# Pairing with an exposed strand of HypA

An exposed β-strand offers backbone hydrogen bonds, but water already satisfies them, so a binder must also suit the surrounding side chains. On the putative hydrogenase nickel insertion protein HypA from Corynebacterium, that meant fitting a strand of mixed acidic and hydrophobic residues beside a helix. All structures and binding changes described here were computed, not observed in an experiment.

Target sequence: MTSTVVVFHIATPARLGARFESVHEVALSTQLARLVSKAAEGRRVLTVRLEIGALRQVVPETLVYAWGFVTKNTQLEGAELDVAWVPVRLRCAEGHVTEKQGWGFGCDYCDASTTVVTGEEFRVIDIDVEAS

Starting minibinder, 72 residues: QLPVQTYRVRIERTPDGGPAIPAIRFRLPERPYEPTEEELRRGTIEIDVRARSLDEAEEKAERELRRYFPLQ

The predicted pose of the binder on its target:
């Protein structure tokens, strides 16, 4: 009985018979499933629309896989995730707005300190549920 | 007592010409919405319903169906 090694393209160790899944995305999917189940009020869920900020460090393919895993054999099985990805935006004390592609919290225009305006989101925009 | 929320109910004209409710959207921050004349002609609209549950929202939408898709 040979286990299949599943390799994700995010620094995943490979071993014969080992599977690796991100604990972060599983925890987020579990939290999401609880929220969606409450909102659905016992109805079948068709679609979940989310906003997720880049600072959440969520890998899209890993999230979709974790969602399928968490929802399997539940009322949520088959519900699709529709994710709106939100970039990091910073505002400095001088009022400049900087959008970052990666990590870094400095203003692109000056040396003033910054605060995060967007990029920390993890919220359900809405869900579509089947009529009775 | 459960809070009143806004639900967005999709209403479609079936091939037989009658209305159906295939889905209900549990809501989001938003703008109020009224069907346009073009949407009514196409036979697919969404309406906003204030209710305390999905069951109540569906019941209210069913009472409103005939405004948008009168029986022939």
């Amino acid at each position: 009985m040979t286990s299949t090694v599943v390799v994700f393209h995010i620094a995943t160790p490979a071993r014969l018979g080992a599977r690796f899944e991100s604990v972060h995305e599983v925890a987020l999917s579990t939290q999401l499933a609880r929220l969606v189940s409450k909102a659905a009020e016992g109805r079948r869920v068709l679609t979940v629309r989310l906003e997720i900020g880049a600072l959440r460090q969520v890998v899209p393919e890993t999230l979709v896989y974790a969602w399928g895993f968490v929802t399997k054999n539940t009322q949520l099985e088959g519900a699709e995730l529709d994710v709106a990805w939100v970039p990091v935006r910073l505002r400095c004390a001088e009022g400049h707005v900087t959008e970052k592609q990666g990590w870094g919290f400095g203003c692109d225009y000056c040396d003033a300190s910054t605060t995060v305006v967007t990029g920390e989101e993890f919220r359900v925009i809405d869900i579509d549920v089947e009529a009775s | 007592q459960l809070p009143v929320q806004t639900y967005r109910v999709r209403i479609e004209r079936t091939p037989d010409g009658g209305p159906a409710i295939p889905a209900i959207r549990f809501r989001l921050p938003e703008r109020p919405y009224e069907p346009t004349e073009e949407e009514l002609r196409r036979g697919t609209i969404e309406i906003d319903v204030r209710a305390r549950s999905l069951d109540e929202a569906e019941e209210k939408a069913e009472r409103e169906l005939r405004r948008y898709f009168p029986l022939q």

In the starting model, the binder's second strand paired with the target through backbone hydrogen bonds from P22, I24 and F26 to target A131, V129 and I127, respectively. Its second helix lay near target R43. Each design was made from the incumbent, the best design up to that point.

## The helix contact

When L54H was introduced into the starting binder, predicted binding declined sharply. Binder L54, on the second helix, had nestled against target A40, E41, R43 and V129, with a backbone hydrogen bond to E41. The variant could not be placed reliably, perhaps because a polar ring suited this partly hydrophobic spot poorly.

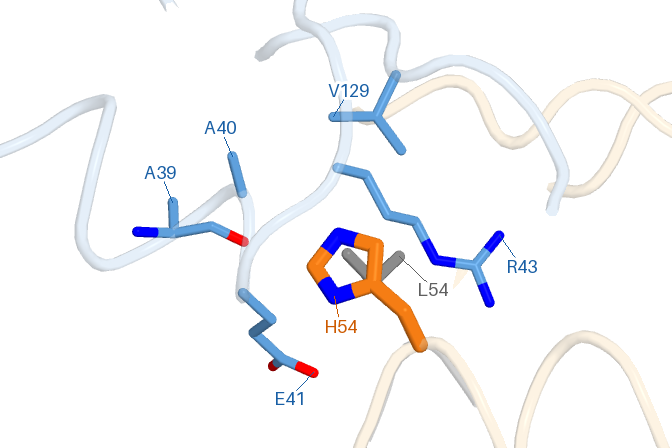
L54H overlaid on the earlier pose, with the old side chain gray, the new one orange, and target A39, A40, E41, R43 and V129 blue. Each close-up shows one of several predicted models, with close polar atoms joined by dashes; only those that persist from model to model count as bonds in the text.

## The pairing strand and the loops

It seemed that I21V, A23S and L28R together left predicted affinity lower. On the binder's strand, I21 had rested on target A131 and A23 had grazed L46, V129 and A131, while loop residue L28 had no lasting partner. No dependable complex emerged, and the loss could not be assigned to any one change.

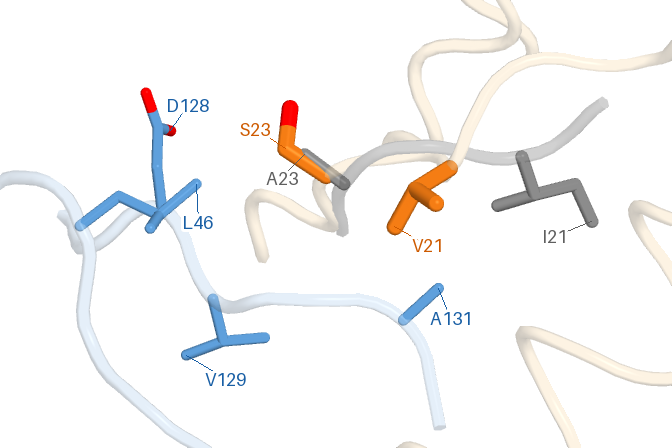
A23S and I21V beside target L46, D128, V129 and A131.

After R25Y and L28V, the binder likely bound far more loosely. Binder R25 had formed salt bridges with target D126 and D128, despite lying near the positive R49. Tyrosine cannot supply that charge, a plausible reason why no clear binding mode remained, although the loop change may have contributed.

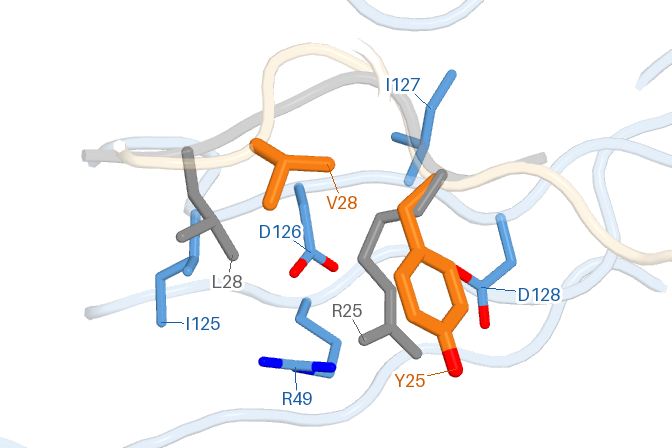
R25Y and L28V overlaid on the earlier pose, near target R49, D126 and D128.

R27K in the binder was expected to lower affinity. This loop arginine had only brushed target I125 and D126, and lysine kept its charge, yet the variant's placement became uncertain. The contacts did not explain the loss.

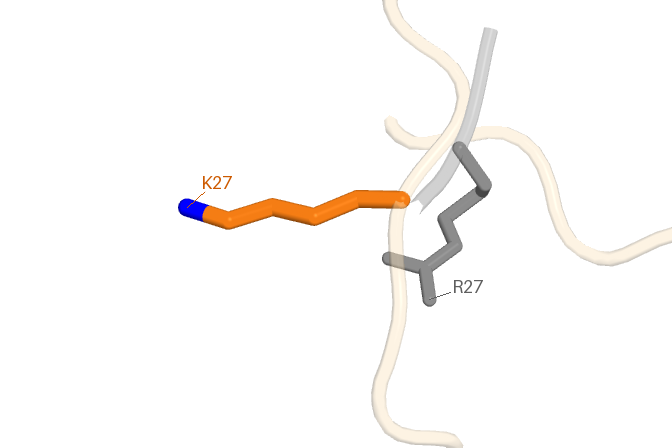
R27K overlaid on the earlier pose, with no target residue close enough to draw.

The modelled grip of the A23S, R27G and R31P variant loosened. Binder positions 23 and 27 still touched the target only lightly, and position 31 still made no steady contact. Binder F26 gained packing against target V129, but R25 lost its salt bridge to target D128, which may have outweighed that gain.

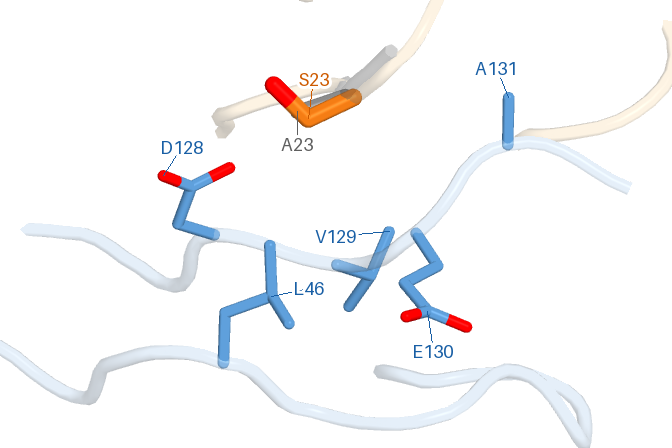
A23S among target L46, D128, V129, E130 and A131.

The short version for G18R with L71P: likely much worse binding. Neither binder G18, in the second strand, nor L71, in the terminal loop, had engaged the target steadily, yet no convincing complex remained. Removing glycine and adding proline both restrict a backbone, so the binder's own fold may have suffered. The starting design remained the incumbent.

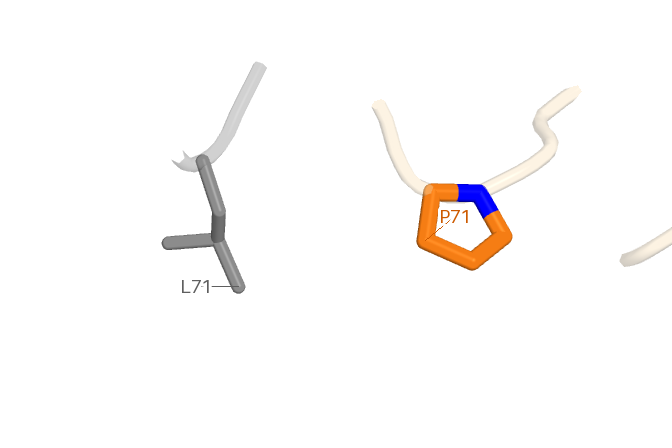
L71P overlaid on the earlier pose, with no target residue within drawing range.

When A23S, R27G and T44V were introduced, predicted binding improved, and all three were carried forward. Binder S23 now hydrogen-bonded to target D128, which alanine's side chain could not do. G27 still skimmed the target, and position 44, on the third strand, still had no steady contact. Binder F26 gained packing on target V129, while R31 approached the like-charged target R123.

A23S and R27G had also appeared in a losing design, so the difference lay in adding T44V, omitting R31P, or both. The serine could not take the credit alone.

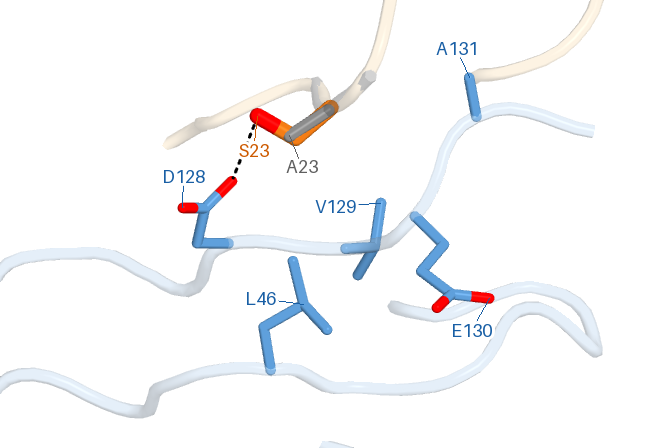
A23S with target D128 and nearby L46, V129, E130 and A131.

## The hydrophobic patch and its charged rim

It seemed that F26Y left computed affinity lower than the new incumbent's. Tyrosine kept the backbone bond to target I127 and the packing against A39 and I127, but lost contact with V129. Its added hydroxyl probably fitted this nonpolar patch less well.

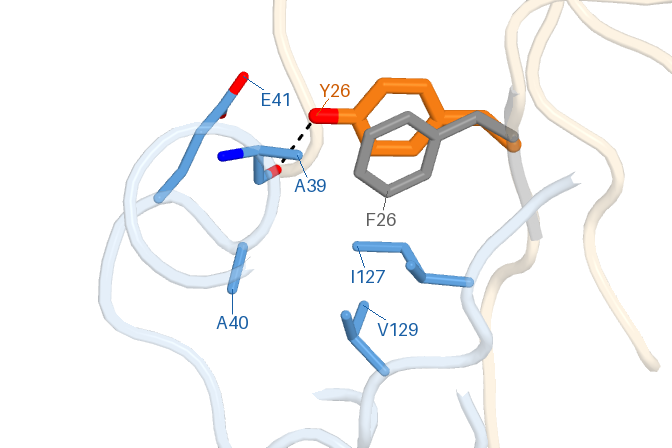
F26Y beside target A39, I127 and V129.

After I24K, L28D and L54M, the binder likely bound far more loosely. In the incumbent, I24 paired with the backbone of target V129, L28 lay against target L35 and V124, and L54 occupied its site by target A40 and V129. The variant had no trustworthy docked structure. Replacing hydrophobic residues with charges, including an aspartate near an acidic strand, could have been costly, as could reshaping position 54.

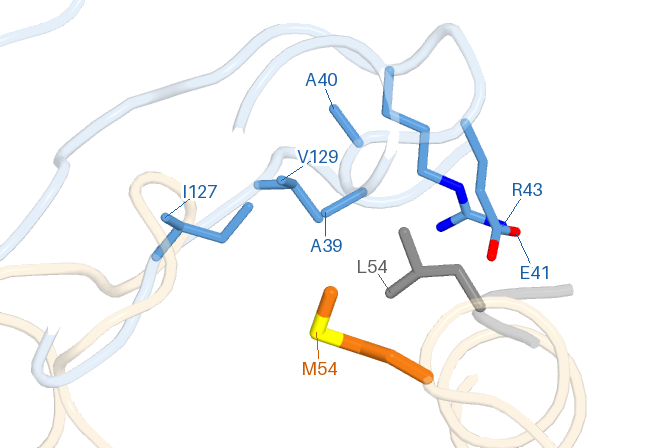
L54M overlaid on the earlier pose, near target A40, E41, R43 and V129.

S23L, F26N and L54F together were expected to lower affinity greatly. They removed the hydroxyl that bonded to target D128, replaced the ring covering target A39, I127 and V129 with a small amide, and enlarged the helix leucine. Any of these might explain why the binder found no well-defined position.

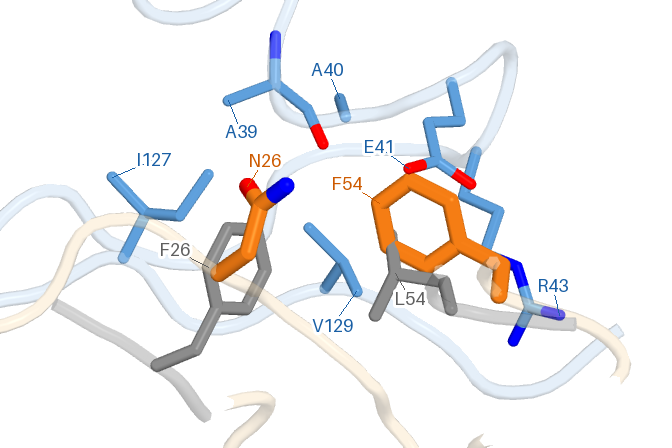
L54F and F26N overlaid on the earlier pose, by target A39, R43, I127 and V129.

The predicted grip of the E58L variant loosened drastically. Binder E58, on the second helix, had made a salt bridge to target R43, leaned on A131 and hydrogen-bonded to S132, including its backbone. With leucine, no reliable arrangement was found, suggesting that this rim needed the carboxylate's polar interactions.

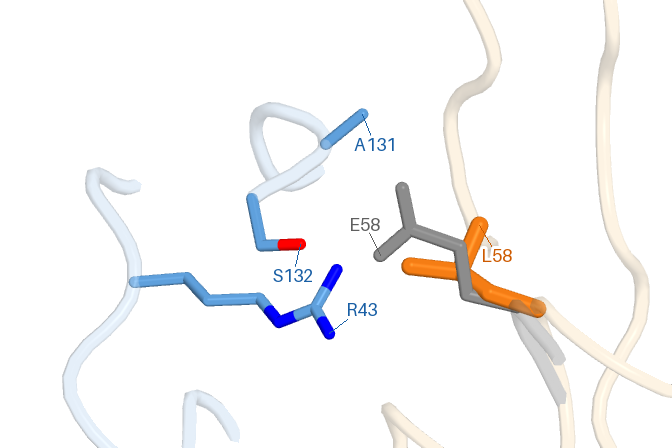
E58L overlaid on the earlier pose, with target R43, A131 and S132.

## The two ends of the strand pairing

The short version for P22T: likely better binding, and the change was kept. Binder position 22 retained its backbone bond to target A131, while binder R31 no longer sat near target R123. Threonine favors β-structure and has the backbone NH that proline lacks, so a more regular strand, reduced repulsion, or both may have helped.

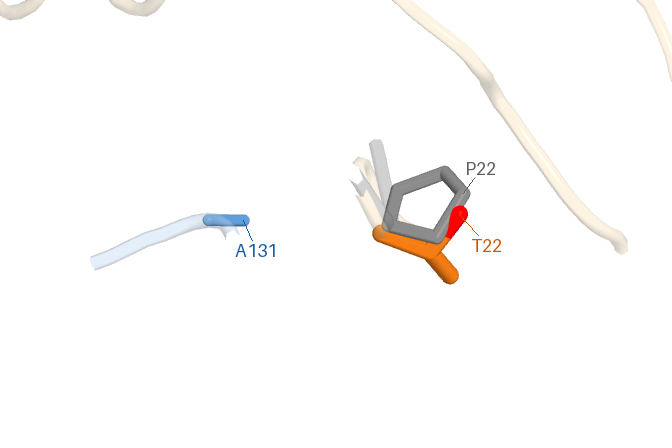
P22T opposite target A131.

When L28R alone was introduced into this incumbent, predicted binding held about steady, and the change was not adopted. Binder L28 had by now been resting on target D126. Arginine instead made a backbone hydrogen bond to target I125 but came near the positive R123, so gain and cost may have cancelled.

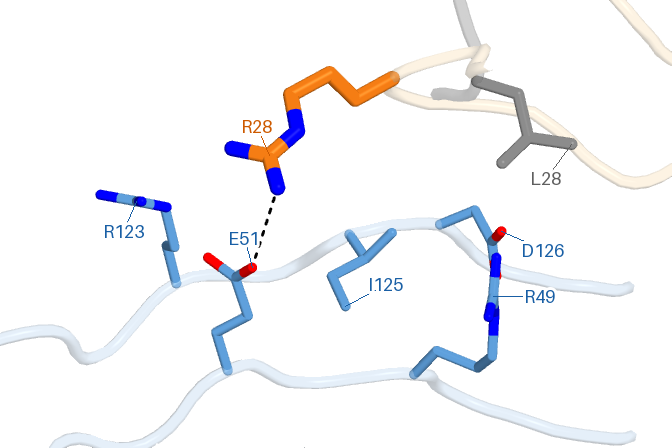
L28R among target R49, E51, R123, I125 and D126.

It seemed that L28R with P32V and Y33R left predicted affinity far lower. Binder loop residues P32 and Y33 had lacked steady target contacts, yet the variant could not be docked with confidence. Since L28R alone had been neutral, the added changes were implicated, possibly through the loop's shape.

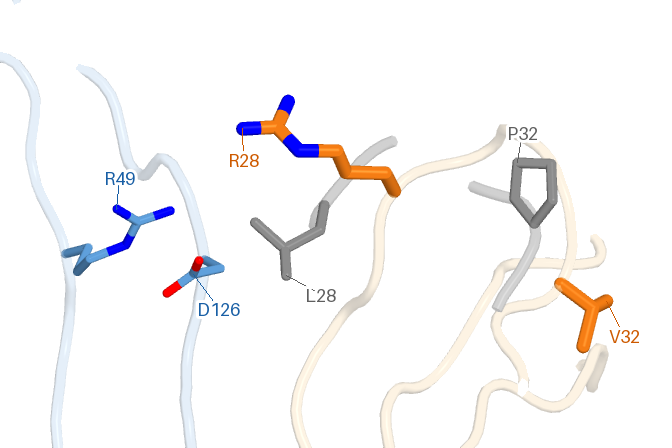
L28R and P32V overlaid on the earlier pose, near target R49 and D126.

After G27Y and L28H, the binder likely bound much more loosely. Binder Y27 settled against target D126, which glycine had scarcely reached, while H28 lost leucine's contact with that residue. This exchange hardly explained so large a decline, though losing glycine's flexibility may have mattered.

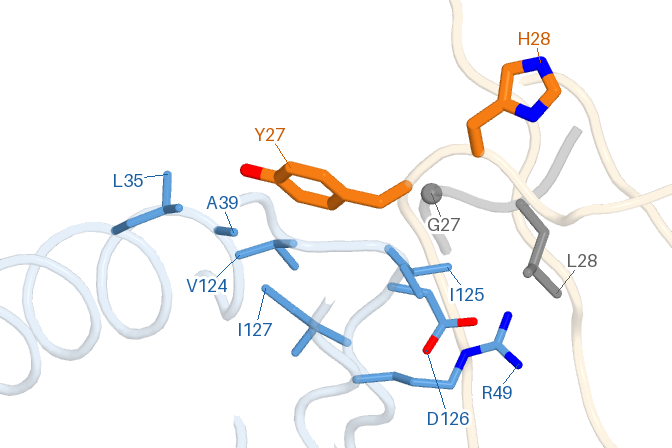
G27Y and L28H with target L35, R49, V124, I125 and D126.

I21V with L28R was expected to raise affinity, and both were kept. Binder V21 lay on target A131, as isoleucine had. R28 traded leucine's contact with target D126 for packing and a backbone bond at I125, plus a salt bridge to E51. It remained near target R123, and binder E30 approached the like-charged target D126.

Because L28R alone had been neutral, I21V appeared to make the difference, perhaps by subtly shifting the strand. The same pair had lost when combined with A23S in the starting design, so its value depended on the background.

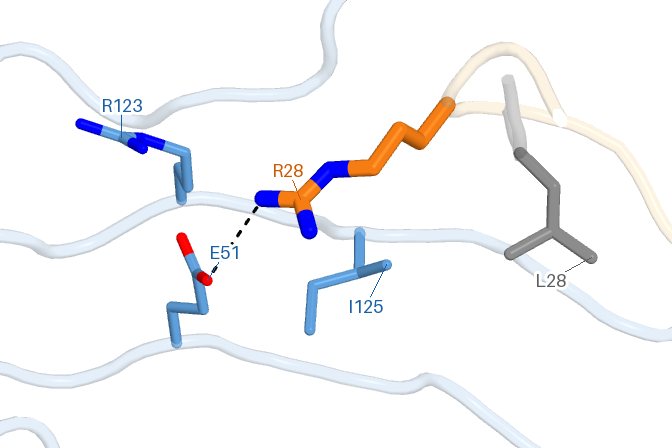
L28R, with the old binder overlaid on the new pose, beside target E51, R123 and I125.

## The interface as a whole

That design was the overall best, with a confidently modelled interface and far better predicted binding than the start. It carried I21V, P22T, A23S, R27G, L28R and T44V.

Final sequence: QLPVQTYRVRIERTPDGGPAVTSIRFGRPERPYEPTEEELRRGVIEIDVRARSLDEAEEKAERELRRYFPLQ

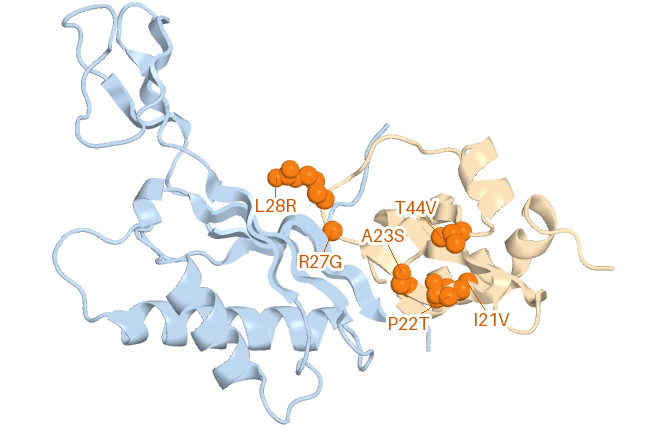
The whole final complex, with the target pale blue, the binder pale orange, and side chains that differ from the start as orange spheres.

The predictions favored a binder whose backbone paired with target I125, I127, V129 and A131. Along that stretch, they favored β-branched residues at binder positions 21 and 22, arginine at 25 facing target D126, and phenylalanine at 26 over the hydrophobic patch. Serine at 23 bonding to target D128, glycine at 27 and arginine at 28 reaching target E51 were favored only in particular combinations. On the binder's helix, the best model kept leucine at 54 and acidic residues at 55 and 58 facing target R43.

The predictions disfavored a hydroxyl on the ring at binder position 26, histidine at 54 and leucine in place of the carboxylate at 58. They also urged caution with glycine and proline changes away from the interface, which appeared in several losing designs.